# Reviewing a nanobody against a bacterial antitoxin domain

The target was an antitoxin Xre/MbcA/ParS-like toxin-binding domain-containing protein from Gammaproteobacteria, possibly one domain of it. Its site spanned helices, neighboring loops and the C-terminal tail.

Target sequence: MRAEPSTIENHTAAVLDAAERICASRVQTRTWFHNEPIDVFDGQTAEQLVAAGHTEALCRYLRSLDAGWLG

Starting nanobody (VHH): QVQLQESGGGLVQAGGSLRLSCAASGYTYNIDENAWYRQAPGKEREFVAAILSAGLIKYADSVKGRFTISRDNAKNTVYLQMNSLKPEDTAVYYCAARVRIGGGYYDYWGQGTQVTVSS

Structure prediction before any mutation:
Amino acid sequence: MRAEPSTIENHTAAVLDAAERICASRVQTRTWFHNEPIDVFDGQTAEQLVAAGHTEALCRYLRSLDAGWLG
Amino acid sequence: QVQLQESGGGLVQAGGSLRLSCAASGYTYNIDENAWYRQAPGKEREFVAAILSAGLIKYADSVKGRFTISRDNAKNTVYLQMNSLKPEDTAVYYCAARVRIGGGYYDYWGQGTQVTVSS
Repeated sequence: MRAEPSTIENHTAAVLDAAERICASRVQTRTWFHNEPIDVFDGQTAEQLVAAGHTEALCRYLRSLDAGWLG
Repeated sequence: QVQLQESGGGLVQAGGSLRLSCAASGYTYNIDENAWYRQAPGKEREFVAAILSAGLIKYADSVKGRFTISRDNAKNTVYLQMNSLKPEDTAVYYCAARVRIGGGYYDYWGQGTQVTVSS
């Protein structure tokens, strides 16, 4: 597996899309992506996780949150 | 065990603001997510806002842009800032916490605080 600039952009978009489905706010999602430490991923931000190749794991985790409290 | 205590409810004019507080006590160490729900007489309980795991925040469409949920971890307190209040916001507001215990989750609820918005 190799990472190219366009591949990183696609992974970033996938994460942003998954998070925006939850919060319905582009501004919140981008702020979260760059700044919010995520405890279950050892305090890494979403941006750091994408850069480290953990996009799929993060997206699965976000989908699990989306199914949460509304049920 | 977690205990949740809401405060800050009351009577307010339409267009006004209120801030609800939800203080948590007991085994608050494992609180993973926090939420606010509301229930008006004769209606089903309705989701209002949540702070999810990962720090993402979700709002019901009916309150987005007017309500803000926040959390002060040092005080174990969750807030709901309600601005531009409408008579339709009249309800009993409940806070909730999802706690991780022994590999599972338990949901704890407060007893509720009344919010009444007059025209």

All structures and outcomes here were computed rather than measured, and real binding may differ. Numbering is sequential along each chain, and residues belong to the nanobody unless marked as the target's.

At the start, CDR2 lay against the target's helices, while CDR1, CDR3 and framework residues Y37 and F47 gathered around target W69 in the tail. Each variant was compared with the best design so far, called the parent sequence.

## G55R, K58N and D107S

In CDR2, G55 grazed target W32 and E36, while K58 rested on target I22 and L70 and formed a salt bridge with target D66. D107 in CDR3 skimmed target W69. The variant scored below the parent sequence. It had no reliable pose, so the lost salt bridge was only one possible cause.

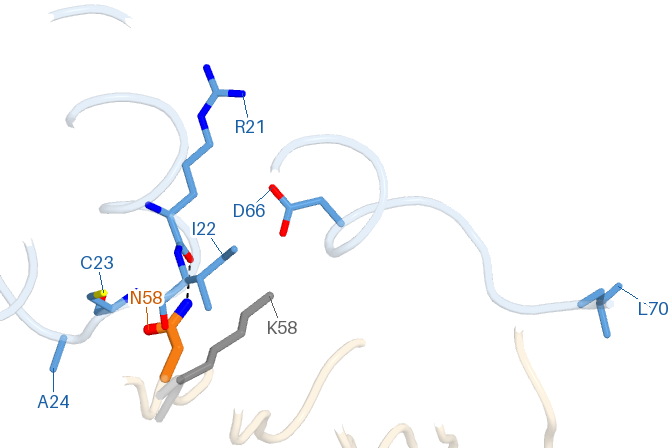
K58N near target I22, D66 and L70, with the old side chain gray, the new one orange and target residues blue. Here and below, any dashes link polar atoms that lie close in one sampled model; some don't hold up in repeat predictions, and the text doesn't count them.

## D32Y

D32 in CDR1 had no consistent target contact. With tyrosine there, computed binding stayed about level. The ring found no steady partner either, which probably explained the indifference, and the swap was dropped.

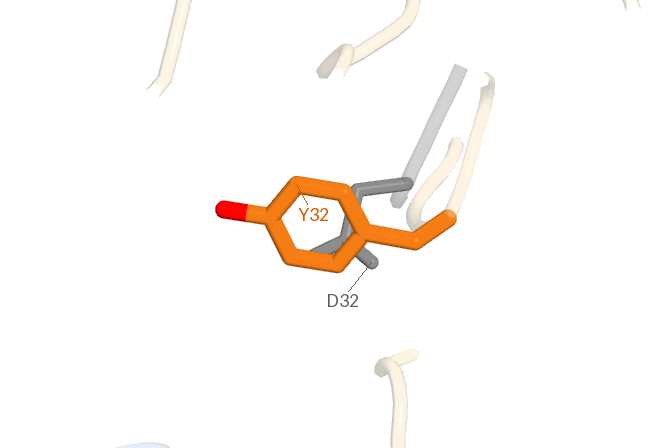
D32Y, with no target residue close enough to draw.

## S53N, I57L and D107G

In CDR2, S53 hydrogen-bonded to target Y61 and touched target L65, and the I57 backbone bonded to target Q28. D107 brushed target W69. Together the swaps were predicted to destabilize the complex. No dependable pose emerged to show which was responsible.

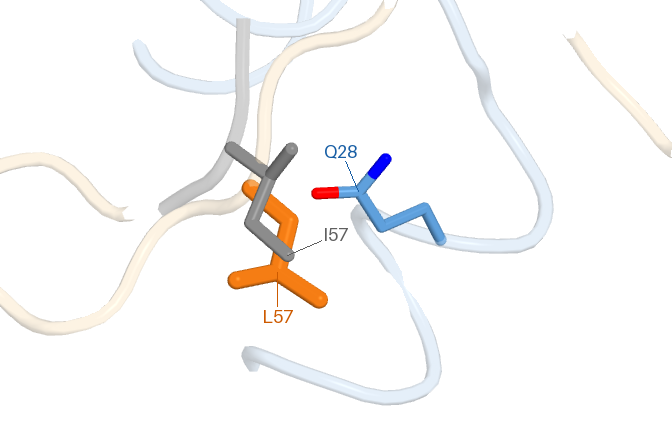
I57L beside target Q28.

## L56Y

L56 in CDR2 nestled among target A19, I22 and W32. Computed binding went down with tyrosine. The variant could not be placed confidently, but a bulky ring with a polar tip may have fitted this hydrophobic patch poorly.

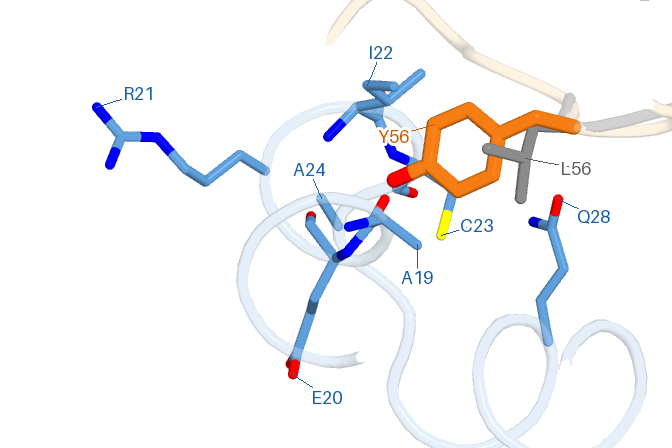
L56Y overlaid on the parent pose, near target A19, I22 and Q28.

## E33D, N34M and L56G

In CDR1, E33 lay against target W69 and hydrogen-bonded to it, while N34 had no steady contact. L56 touched target A19, I22 and W32. This combination scored below the parent sequence. Its pose was uncertain; removing the leucine side chain plausibly left a gap, though the CDR1 swaps may have contributed.

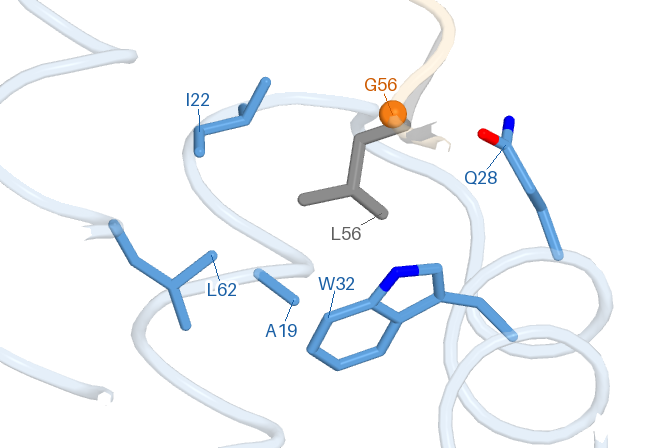
L56G overlaid on the parent pose, near target A19, I22 and W32.

## E33L, A50V and A54Y

E33 and CDR2's A50 both touched target W69. A54, also in CDR2, met target Y61 and bonded through its backbone to target W32. The three swaps were predicted to destabilize the complex. Crowding by larger side chains was possible, but there was no trustworthy pose to confirm it.

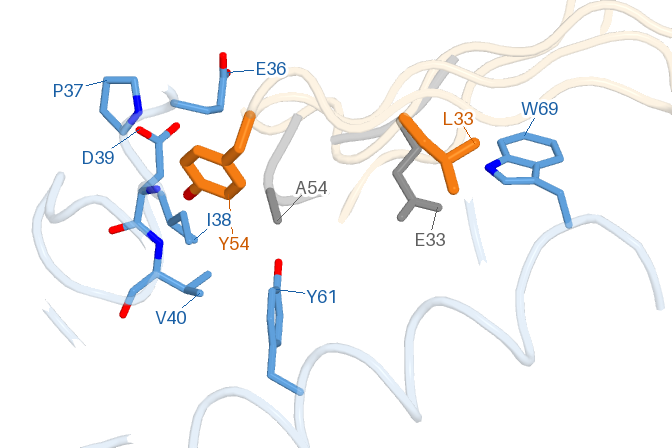
A54Y and E33L overlaid on the parent pose, near target I38, Y61 and W69.

## R98G

R98 in CDR3 lay against target W69. Glycine sent computed binding down. No clear pose resulted; the swap may have uncovered the tryptophan or made the loop too flexible.

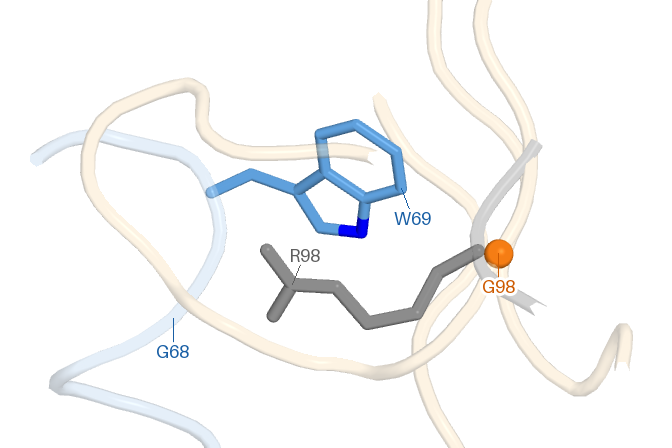
R98G overlaid on the parent pose, beside target G68 and W69.

## L56F, I57V and A97E

L56 occupied the hydrophobic patch, the I57 backbone bonded to target Q28, and A97 in CDR3 grazed target W69. The variant scored below the parent sequence. With its placement unresolved, the loss could not be assigned to one swap.

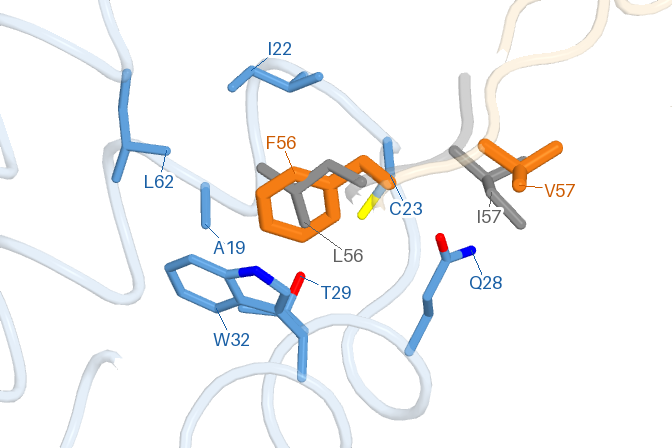
L56F and I57V near target I22, Q28 and W32.

## E33L

This swap alone replaced the glutamate that touched and hydrogen-bonded to target W69. It scored about level with the parent sequence and was not kept. L33 contacted target W69 and L70, and F52's predecessor in CDR2, L52, reached target I22, but the K58 salt bridge disappeared among other shifts. Gains and losses may have cancelled. The result suggested that E33L alone did not explain the earlier decline with A50V and A54Y.

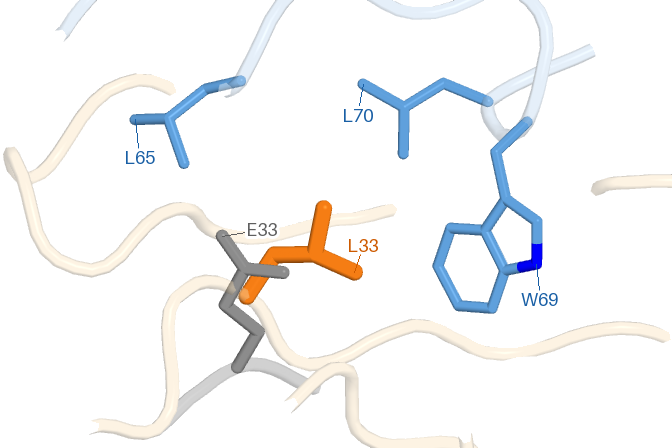
E33L near target L65, W69 and L70.

## D32N, A54L and G55L

D32 lacked a steady partner, A54 contacted target W32 and Y61, and G55 skimmed target W32 and E36. Computed binding hardly moved, so the parent sequence stayed. N32 remained unengaged. Both leucines touched target E36 and bonded to it through their backbones, and L55 also met target T31 and W32. However, S53 switched its hydrogen bond from target Y61 to E36, and L56 left target A19 and I22. The loop apparently traded one grip for another.

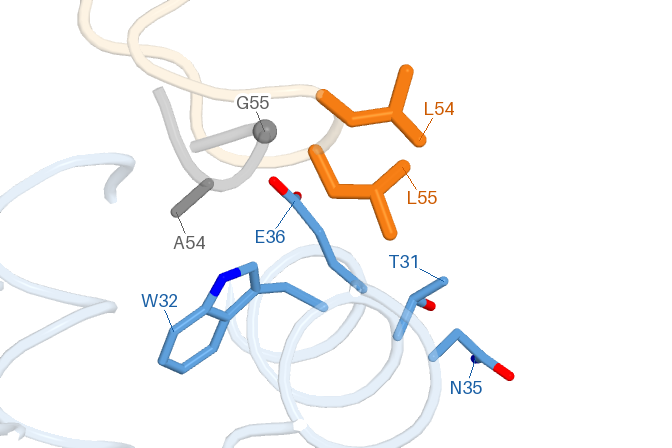
A54L and G55L near target T31, W32 and E36, with the old binder overlaid on the new pose.

## L56V

L56 reached target A19, I22 and W32. Shortening it to valine was predicted to destabilize the complex. The pose was unreliable, but hydrophobicity alone seemed insufficient, as valine branches nearer the backbone and has less reach.

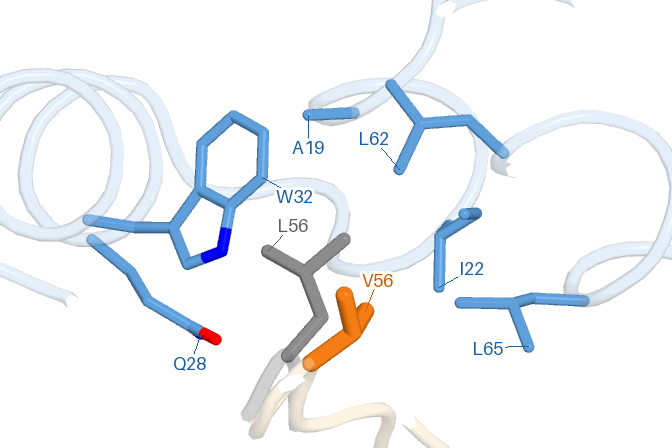
L56V overlaid on the parent pose, near target A19, I22 and W32.

## L52F, A54I and K58R

In CDR2, L52 touched target L65, A54 contacted target W32 and Y61, and K58 met target I22, D66 and L70. The variant scored far above the parent sequence and replaced it.

F52 lay against target I22. I54 kept the backbone bond to target W32 and touched target I38, Y61 and L65. R58 gave up the salt bridge, instead hydrogen-bonding to the backbone of target R21 and I22 and resting on target C23. Elsewhere, L56 gained target C23 and R98 bonded to the target G68 backbone, while Y37 and F47 lost some contact with the tail.

Fuller hydrophobic packing and arginine's ability to donate several hydrogen bonds probably helped, although no swap was tested alone.

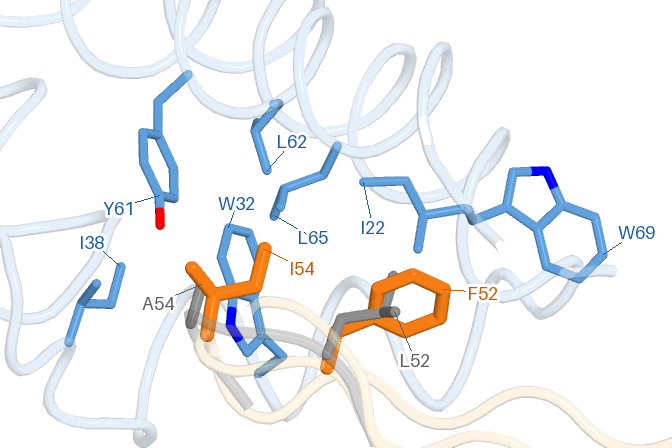
A54I and L52F near target I22, I38, Y61 and L65.

## G55D

In the new parent sequence, G55 lightly touched target Q28, W32 and E36. Computed binding went down sharply with aspartate. No convincing pose was found, but repulsion from target E36 seemed plausible, since uncharged leucine had been tolerated here in an earlier combination.

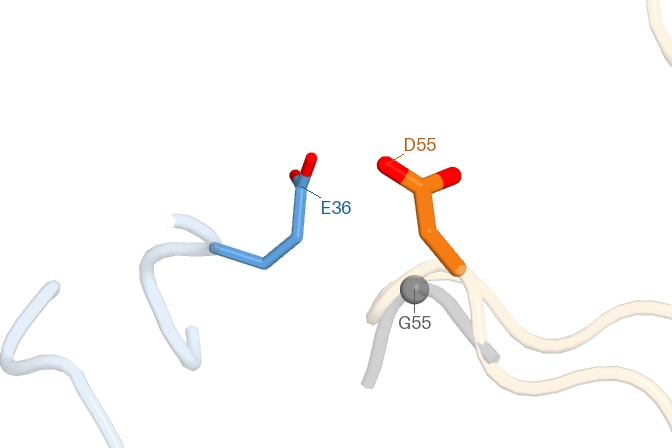
G55D beside target E36.

## L56N

L56 now sat among target A19, I22, C23, Q28 and W32. Asparagine scored far below the parent sequence. Its contacts could not be established, but a polar amide was likely costly to bury in this largely nonpolar pocket.

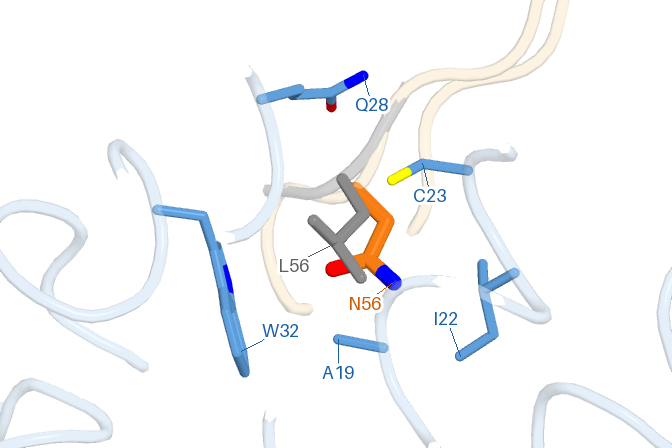
L56N overlaid on the parent pose, near target I22, C23 and W32.

## A35D, R58V and D107V

A35 in CDR1 grazed target L70, and D107 rested against it. R58 bonded to the backbone of target R21 and I22 and touched target C23. The swaps were predicted to destabilize the complex greatly, and left its pose in doubt. Valine cannot make arginine's side-chain hydrogen bonds, though either other swap could also have hurt.

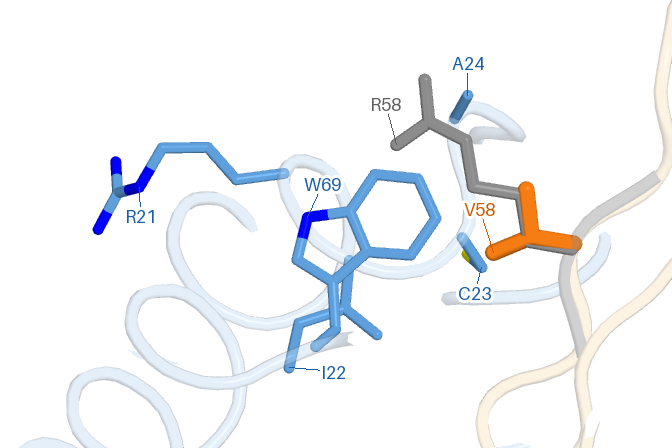
R58V overlaid on the parent pose, near target R21, I22 and C23.

## L56F

Phenylalanine, this time alone, replaced the leucine lodged between target A19, I22, C23, Q28 and W32. Computed binding went down steeply. Although no firm pose was available, the result suggested that even a nonpolar ring was too bulky or rigid here.

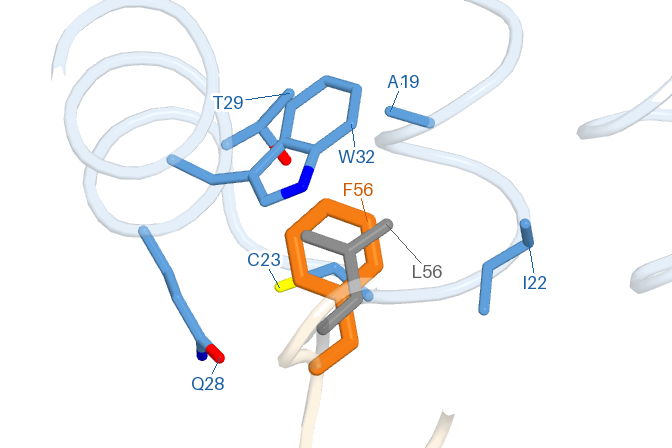
L56F near target A19, I22, C23 and W32.

## E33M

E33 still touched target W69 but no longer hydrogen-bonded to it. Methionine was predicted to stabilize the complex and was kept. M33 also lay against target W69, and R58 gained contact with target A24. A flexible, uncharged chain may have suited the indole ring better than a carboxylate without its hydrogen bond. Leucine had made little difference, but in a parent sequence where glutamate still made that bond.

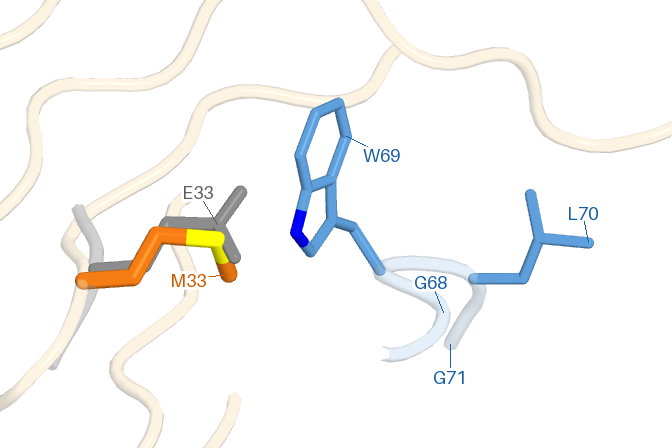
E33M near target W69 and L70.

## The design with E33M, L52F, A54I and K58R

The best design carried these four swaps, scored far above the start and had a confidently predicted interface.

Final sequence: QVQLQESGGGLVQAGGSLRLSCAASGYTYNIDMNAWYRQAPGKEREFVAAIFSIGLIRYADSVKGRFTISRDNAKNTVYLQMNSLKPEDTAVYYCAARVRIGGGYYDYWGQGTQVTVSS

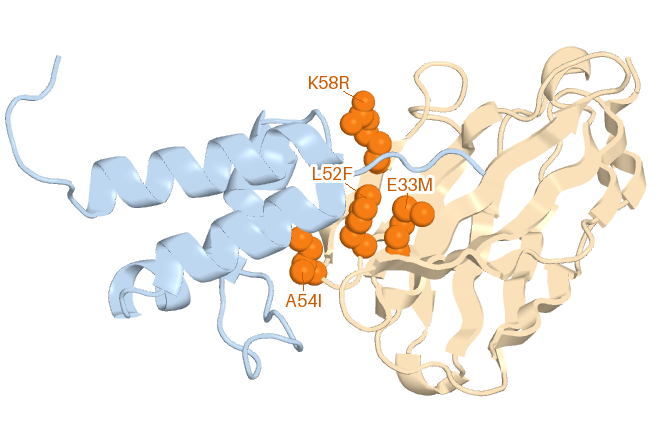
The final complex, with the target pale blue, the binder pale orange and side chains that differ from the start as orange spheres.

The predictions favored a hydrophobic CDR2 against the target's helices. Leucine at 56 was the clearest preference, outscoring shorter, polar and aromatic replacements. Favored as a group were aromatic F52 on target I22, L65 and W69, branched I54 on target I38, Y61 and L65, and R58 donating hydrogen bonds to the backbone of target R21 and I22.

At the tail, the favored design surrounded target W69 with nonpolar M33 and F47, while Y37 and R98 hydrogen-bonded to the target backbone. R100 and Y105 bonded to target S64, though neither they nor the framework contacts were varied. The predictions argued against replacing L56, placing aspartate at 55 or reducing R98 to glycine, and, less certainly, against short side chains at 58.